# Editing an antibody Fv against a DUF411 domain-containing protein

Target, a DUF411 domain-containing protein from Gammaproteobacteria: MVFWLASPEKEAIAAITVYKSPTCGCCKEWISHLERHDFAVSVVNRNDVLPKKRELGVPTRLYSCHTARVAGYVVEGHVPAEDIMRLLERKPNIRGIGVAGMPIGSPGMEQGSRKDPYTVFAFDKSHNTSVFSRH

Starting Fv, numbered sequentially along each chain: VH: QVQLLQGGAGLLKPSETLSLTCAVYGGSVFNYLWSWIRQPPGKGLEWIGEILIFVGTNYNPSLESRISISVDTSKNQVFLRVRFVTAADTAVYFCSGLPLNTAEGELEVIWGQGTMVTVSS VL: DIVMTQSPLSLPVTPGEPASISCRSSQSVEDSFGVNELVWYLQKPGQAPHLLIYLASKRASGVPGRFSGSGSGTDFTLKISRVEVEDVGVYYCMQSDDYPYTFGQGTKLEIK

Predicted structure:
């Protein structure tokens, strides 16, 4: 009889709540990306996500198809899981991070080998933005 | 450089449906928050509504029962429809776009050239 | 609806002089984070409006430094430190804090 010495971690890195339209396909693909990186994802479907974005303080020019919360931070749009992990490690004094729009090649927006450049921005409560990472 | 070119019928009879288009060149409809604004001749500006594709729409409550804003992704176009028009709907109609993928740097908002719509009596 | 009230409605100015336009809202346009959701537009004759100032005080892309915005809550001001002939047109404030978004009546700036 062979036992695994320790069941490795299937514990989630963090719990993430995602607000999205029920029919958003790229949102679903982004959620799959997070789950592959061991985040525990809860989904809240909304026919209109714009009120939630305003409630959570997302600057309008960073708006994307979905909005998420993790450990007191806001995550807007198709942010790579590795940047979310970096956010949670650094614990900066900001409101959140985001990728505006739906850039081709960002997580959940893959189209073959094409990858357009995109930037993950940090934002604070005053809607000031700065570069968090570049892709 | 992204440009908005407006089209649609400019002269209507009462009770008809106003249909306007906003064609997007040099950019993608996916990367903007789209708005419609109107201006009656000699008057100020009135916000009609907004759309962000896959996210939602918000309409001015004064018009909400009669309007729809939509996006046709295959044509890269934004649309406004206003049902049951009256003389009060006579105005220049503008589409505008708030770019989403330019959070580096200063904000820019793009505007169409405007479409004069006249509703006869 | 939040009512936006501008003054003056007509503003004749000599080139080179400063100008100041007031915008007051019927209720605070600060969002729940203290950010003033207040925008200034200029509509030059025969043109669509274009953005001058957003978030009450931030200058939009390509807007000359002679334009500045200030204020908070319910009272806002647009200043032009030295008016140029190209500044003629109608200036509008707009709030984007609560639906529906609403504009002031406009201030027509013209050369004396």
């Amino acid at each position: 009889m062979v036992f695994w010495l320790a069941s490795p971690e299937k514990e989630a890195i963090a719990a993430i709540t995602v607000y999205k339209s029920p029919t958003c396909g790229c949102c679903k693909e982004w959620i799959s990306h997070l789950e592959r990186h061991d985040f525990a994802v809860s989904v809240v479907n909304r026919n209109d996500v714009l009120p939630k974005k305003r409630e959570l303080g997302v600057p309008t020019r960073l708006y994307s198809c979905h909005t998420a919360r993790v450990a007191g931070y806001v995550v807007e749009g198709h942010v790579p899981a590795e940047d979310i992990m970096r956010l949670l490690e650094r614990k900066p004094n900001i409101r959140g991070i985001g990728v505006a729009g739906m850039p081709i090649g960002s997580p959940g927006m893959e189209q073959g080998s094409r990858k357009d450049p995109y930037t993950v921005f940090a934002f604070d409560k005053s809607h000031n933005t700065s570069v968090f990472s570049r892709h | 450089q992204v440009q908005l070119l407006q089209g649609g019928a400019g002269l209507l009879k009462p009770s008809e449906t106003l249909s306007l288009t906003c064609a997007v060149y040099g950019g993608s409809v996916f990367n903007y928050l789209w708005s419609w604004i109107r201006q009656p001749p000699g008057k100020g500006l009135e916000w009609i509504g907004e759309i962000l594709i896959f996210v939602g729409t918000n309409y001015n409550p004064s018009l909400e029962s009669r309007i729809s804003i939509s996006v046709d992704t295959s044509k890269n176009q934004v649309f406004l429809r206003v049902r049951f028009v009256t003389a009060a709907d006579t105005a220049v109609y503008f589409c505008s776009g708030l770019p989403l993928n330019t959070a580096e740097g200063e904000l820019e908002v793009i505007w169409g050239q405007g479409t004069m719509v006249t509703v006869s009596s | 609806d939040i009512v936006m009230t501008q003054s003056p409605l007509s503003l004749p100015v000599t080139p080179g002089e400063p100008a100041s336009i007031s915008c007051r809202s019927s209720q605070s346009v600060e969002d729940s984070f203290g950010v003033n959701e207040l925008v200034w537009y200029l509509q030059k004759p025969g043109q669509a409006p274009h953005l001058l100032i957003y978030l009450a005080s931030k200058r939009a892309s390509g807007v000359p430094g002679r334009f500045s915005g200030s204020g908070s809550g319910t009272d806002f001001t647009l200043k032009i430190s030295r008016v140029e002939v190209e500044d003629v047109g109608v200036y509008y404030c707009m709030q984007s804090d609560d639906y529906p978004y609403t504009f002031g009546q406009g201030t027509k700036l013209e050369i004396k």

All structures and binding effects here were predicted by computation, and none were measured.

## Heavy L100F

Introduced into the binder, heavy L100F gave a predicted affinity that was badly compromised. In CDR-H3, leucine had packed against target R61 and Y63. Phenylalanine kept Y63 and reached A100 and G101, but heavy G105 and L107 also let go of target R61, suggesting that the ring displaced the loop. The starting design remained the template.

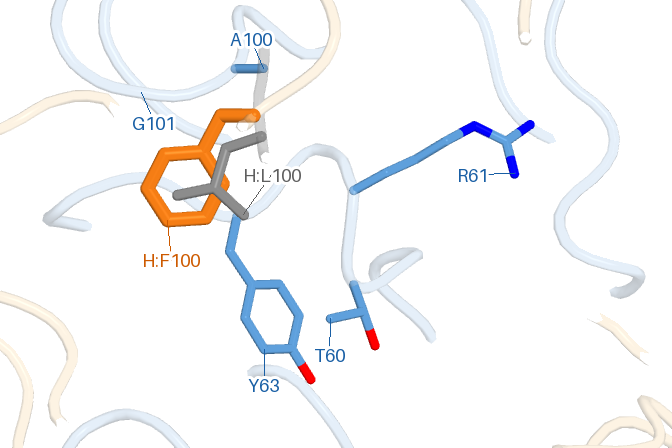
Heavy L100F beside target R61, Y63, A100 and G101, with the old side chain gray, the new one orange and target residues blue. Each close-up shows one of several predicted models, with close polar atoms joined by dashes; the text goes by what most predictions agree on, which may be fewer bonds.

## Heavy L98E and E104D

Predicted binding after heavy L98E and E104D was much weaker. Heavy E98 still touched target T60, though perhaps at the cost of burying a charge. The shorter D104 traded target F121, V131 and an R134 salt bridge for N128, T129 and an R61 salt bridge. Heavy V55 and G105 lost backbone hydrogen bonds, and neither edit was kept.

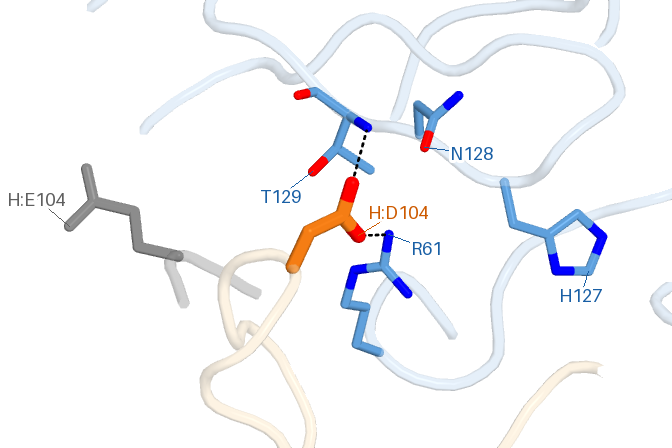
Heavy E104D near target R61, N128 and T129, with the old binder overlaid on the new pose.

## Heavy L33Y, heavy N58Y and light S32T

This variant carried heavy L33Y, heavy N58Y and light S32T; its predicted affinity roughly matched the template's. The original residues had only grazed the target. Heavy Y33 hydrogen-bonded to the backbone of target T60 and Y63, heavy Y58 bonded to target D48, and light T32 made no lasting contact. Heavy V55 lost its hold on target V49 and C65, possibly cancelling those gains. The template stood.

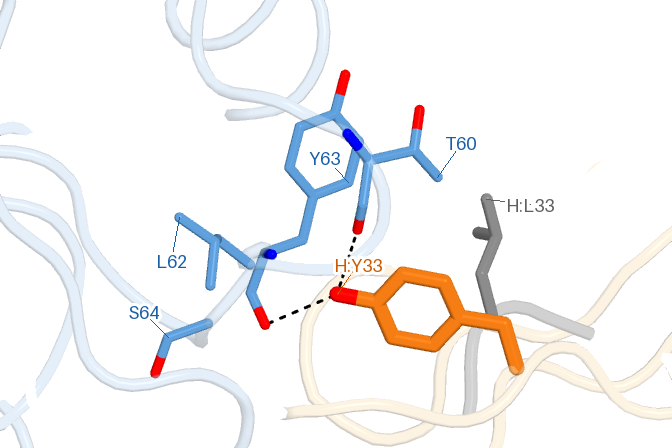
Heavy L33Y beside target T60 and Y63.

## Heavy E104P

When heavy E104P was introduced, modelled binding weakened. Proline rested on target T129 in place of glutamate's contacts with F121, V131 and R134. Heavy G105 and L107 also lost target R61, so the rigid ring may have bent CDR-H3 unfavorably. It was dropped.

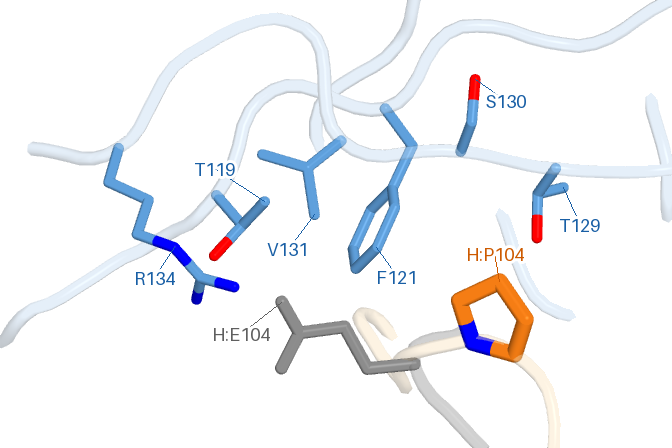
Heavy E104P with target F121, T129, V131 and R134.

## Heavy L33T, L100I and A103P

For the heavy L33T, L100I and A103P variant, predicted binding strength shrank sharply. Heavy L33 had brushed target T60, L100 had lain against R61 and Y63, and A103 had contacted L62, F121 and T129. The new complex could not be modelled reliably, so contacts offered no explanation. All three were discarded.

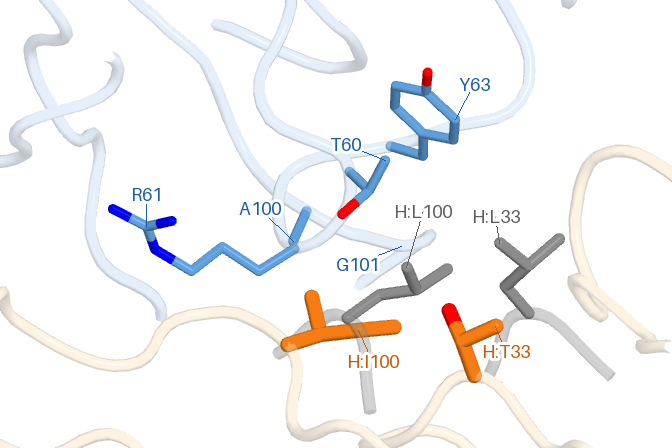
Heavy L100I and L33T near target T60, R61 and Y63.

## Heavy N58R and E104R

Together, heavy N58R and E104R improved the predicted affinity. In CDR-H2, arginine turned a glancing contact into a salt bridge with target D48 and packed against P51. Heavy R104 gave up the bridge to target R134 and only skimmed F121, so that bridge was evidently dispensable. The new charge pair was a plausible source of the gain, though neither edit was tested alone. Both entered the template.

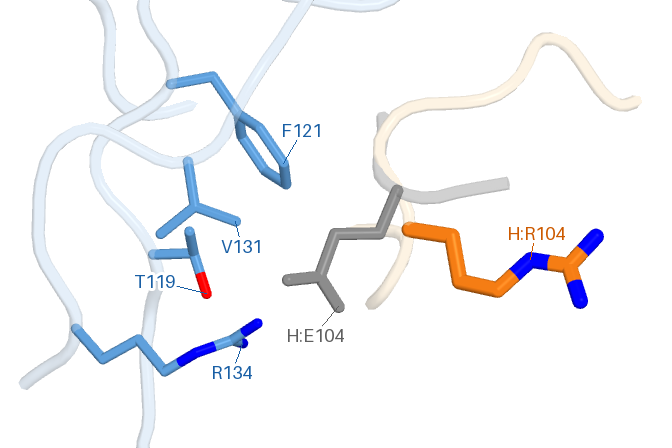
Heavy E104R near target F121, V131 and R134.

## Heavy F30G

Computed binding after heavy F30G was stronger. The CDR-H1 phenylalanine had packed against target M102, which glycine hardly reached. Losing a contact did not explain the gain, although less crowding or a freer backbone might have. The edit was carried forward.

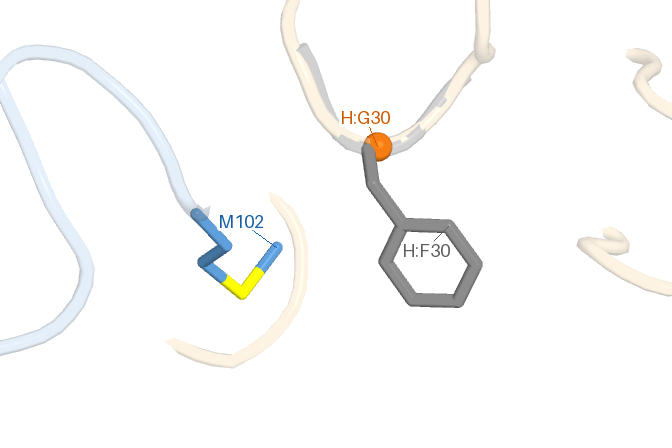
Heavy F30G beside target M102.

## Heavy N101G and light L55F

With heavy N101G and light L55F, predicted affinity fell far below the template's. Heavy N101 had grazed target A100, whereas glycine formed a backbone hydrogen bond with R61. Light F55 lost leucine's packing on target H127, and heavy L98 and L100 also shed contacts. A looser CDR-H3 or the bulkier ring could have been responsible, and neither was kept.

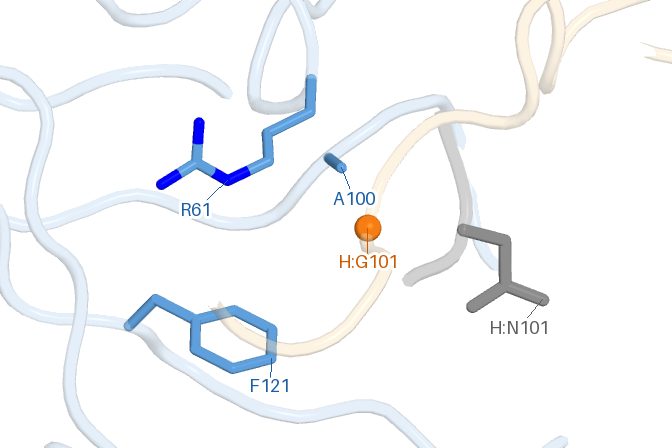
Heavy N101G near target R61, A100 and F121.

## Heavy F54I, heavy G105S and light S96A

Once heavy F54I, heavy G105S and light S96A were introduced, predicted binding weakened greatly. Each original residue had made backbone hydrogen bonds: heavy F54 to target S21, heavy G105 to R61 and T129, and light S96 to R54. Heavy F54 had also covered target M102. No trustworthy pose emerged to apportion the damage, and the template stayed.

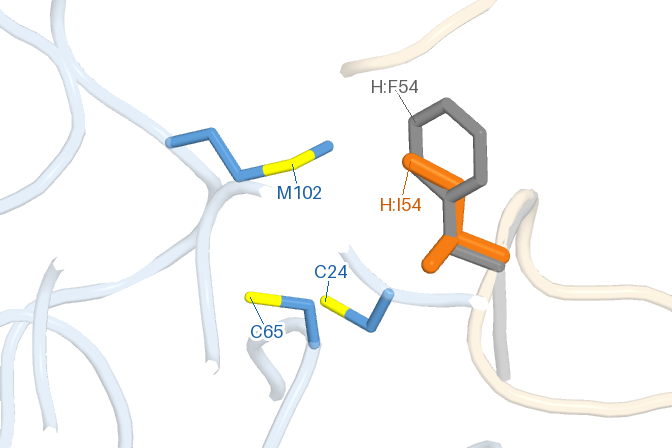
Heavy F54I near target C24, C65 and M102.

## Heavy G105E and E106Y

For the heavy G105E and E106Y variant, modelled binding strength declined. Glutamate at 105 lost glycine's backbone bonds to target R61 and T129, while tyrosine at 106 lost a faint R61 contact. This turn may have had little room for a side chain at 105. Both edits were dropped.

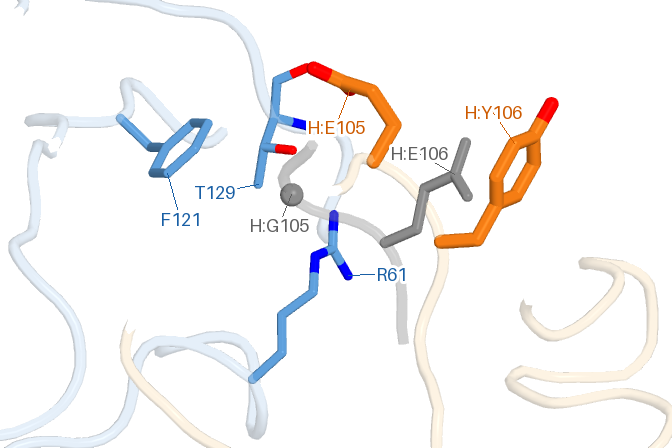
Heavy G105E and E106Y with target R61, F121 and T129.

## Light D31S and F33Q

Introduced into CDR-L1, light D31S and F33Q compromised the predicted affinity. Serine lost a marginal contact with target H127. Light F33 had spread across target E55, L56, G57, R95 and K125, whereas glutamine touched G57 and hydrogen-bonded to R95 and the E55 backbone. Those bonds apparently could not replace broad aromatic packing, and the template was unchanged.

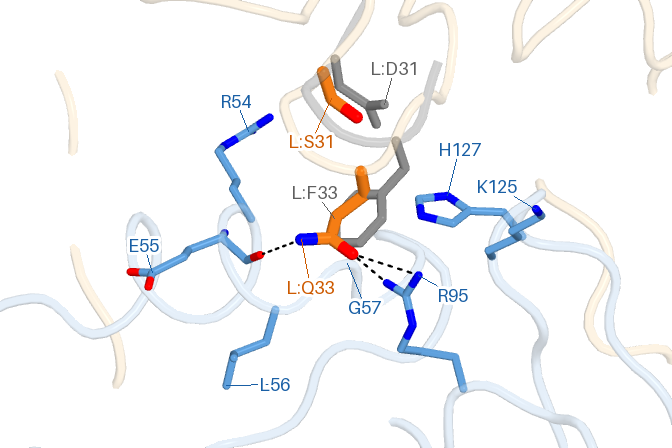
Light F33Q and D31S near target E55, L56, G57, R95, K125 and H127.

## Heavy N101P, heavy L107P and light D97E

Predicted binding after heavy N101P, heavy L107P and light D97E was stronger. Heavy P101 packed against target A100, G101 and P103, a patch asparagine had scarcely reached. Heavy P107 touched target R61 less than leucine had, and light E97 kept the backbone bond to target R54. Nonpolar packing and a stiffer CDR-H3 may both have helped. All three joined the template.

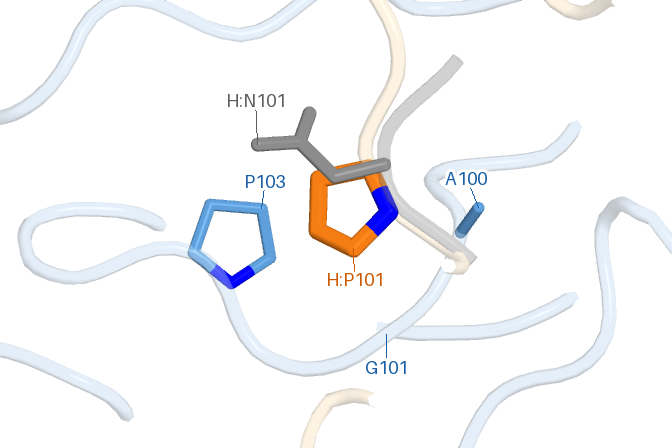
Heavy N101P beside target A100, G101 and P103.

## Heavy A103P and light S32K

This variant combined heavy A103P and light S32K; predicted affinity dropped steeply relative to the template. Heavy 103 stayed at the fringe near target F121. Light K32 engaged target E55, where serine had made no stable contact, but heavy N31, L100 and P101 lost packing around target G101 and M102. The new contact may have shifted the Fv. The pair was not kept.

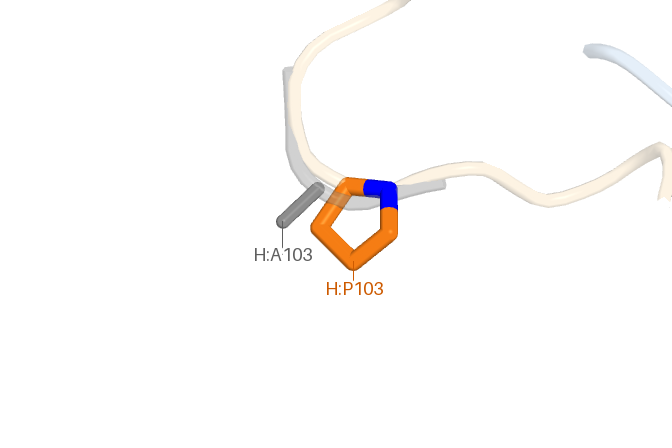
Heavy A103P, with no target residue near enough to be drawn.

## Heavy P99V and A103P

When heavy P99V and A103P were introduced, predicted binding improved. Neither residue at 99 held the target, and 103 remained peripheral, so direct contacts did not explain it. Removing proline 99 may have relaxed CDR-H3. Tolerance of A103P here also cast suspicion on light S32K in the previous variant. This became the template.

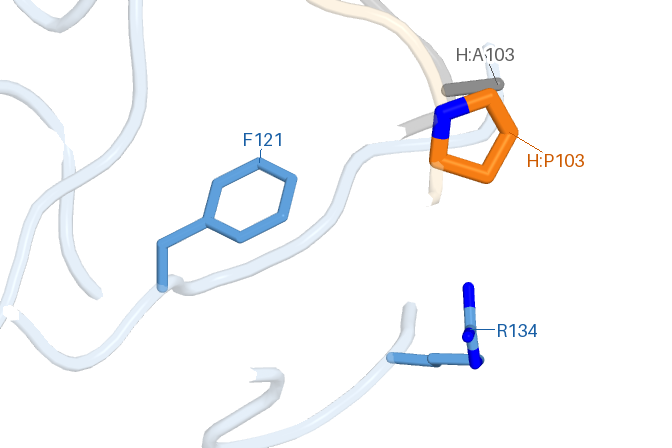
Heavy A103P near target F121 and R134.

## Heavy L100T

For the heavy L100T variant, predicted binding strength persisted at about the same level. Leucine had packed on target A100, while threonine made no consistent contact and heavy P101 picked up target R61. In this loop, leucine's packing seemed expendable. The template kept L100.

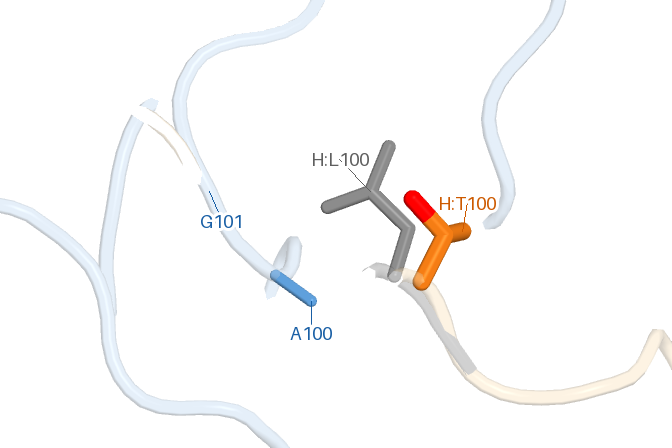
Heavy L100T near target A100 and G101.

## Heavy P103A

Introduced into the binder, heavy P103A largely conserved the predicted affinity. Both residues merely brushed target F121, V131 and R134. This reversion pointed to heavy P99V as the source of the earlier gain. The template kept P103.

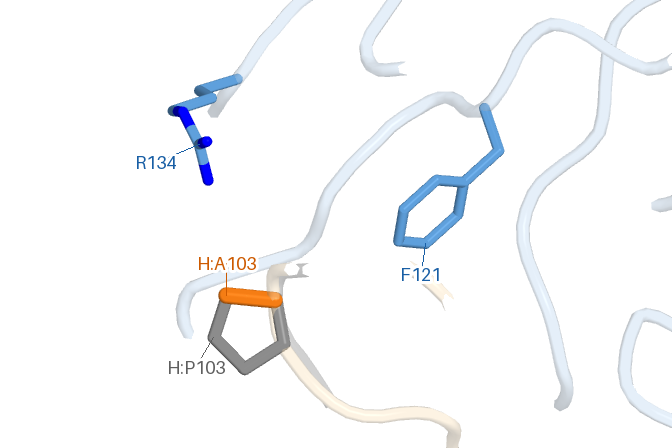
Heavy P103A near target F121 and R134.

## Heavy R58K and L98P

Modelled binding after heavy R58K and L98P was much weaker. Lysine preserved arginine's salt bridge to target D48 and its packing on L50. Proline lost leucine's contact with target T60, neighboring CDR-H3 residues changed partners, and heavy F54 left target T23 and C65. That made L98P the likelier cause, though it was not isolated. Neither edit was kept.

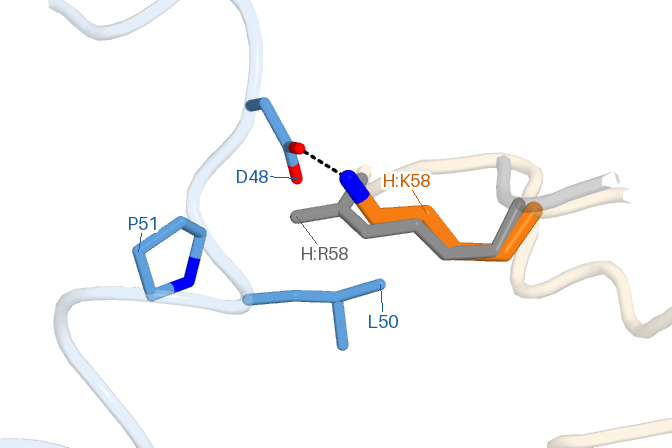
Heavy R58K beside target D48, L50 and P51.

## What this target wants from a binder

The best design carried heavy F30G, N58R, P99V, N101P, A103P, E104R and L107P, plus light D97E. It was predicted to bind far better than the start, with a confidently modelled interface.

Final sequence: VH: QVQLLQGGAGLLKPSETLSLTCAVYGGSVGNYLWSWIRQPPGKGLEWIGEILIFVGTRYNPSLESRISISVDTSKNQVFLRVRFVTAADTAVYFCSGLVLPTPRGEPEVIWGQGTMVTVSS VL: DIVMTQSPLSLPVTPGEPASISCRSSQSVEDSFGVNELVWYLQKPGQAPHLLIYLASKRASGVPGRFSGSGSGTDFTLKISRVEVEDVGVYYCMQSEDYPYTFGQGTKLEIK

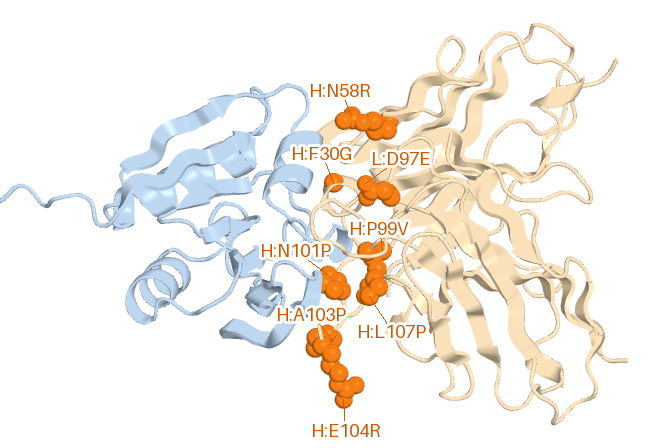
The final complex, with the target pale blue, the binder pale orange and side chains that differ from the start as orange spheres.

The predictions favored a CDR-H2 with a positive charge at heavy 58 facing target D48, alongside hydrophobic heavy L52, F54 and V55 covering target Y63, C65 and the V49 to K53 stretch. In CDR-H3, they favored leucine at 98 against target T60, proline at 101 against A100, and glycine at 105 bonding to R61. Heavy G30 and V99 appeared to help indirectly, while 103 accepted alanine or proline.

On the light chain, the models favored aromatic F33 over target L56, G57 and K125, with V35 against H127, K58 bonding to N128 and E97 paired with R54.

They disfavored phenylalanine at heavy 100 and proline at heavy 104. Less certainly, because these came in combinations, they disfavored replacing heavy L98, heavy G105 or light F33, or putting lysine at light 32. New hydrogen bonds and salt bridges brought no predicted gain when they came at the expense of existing packing and backbone bonds.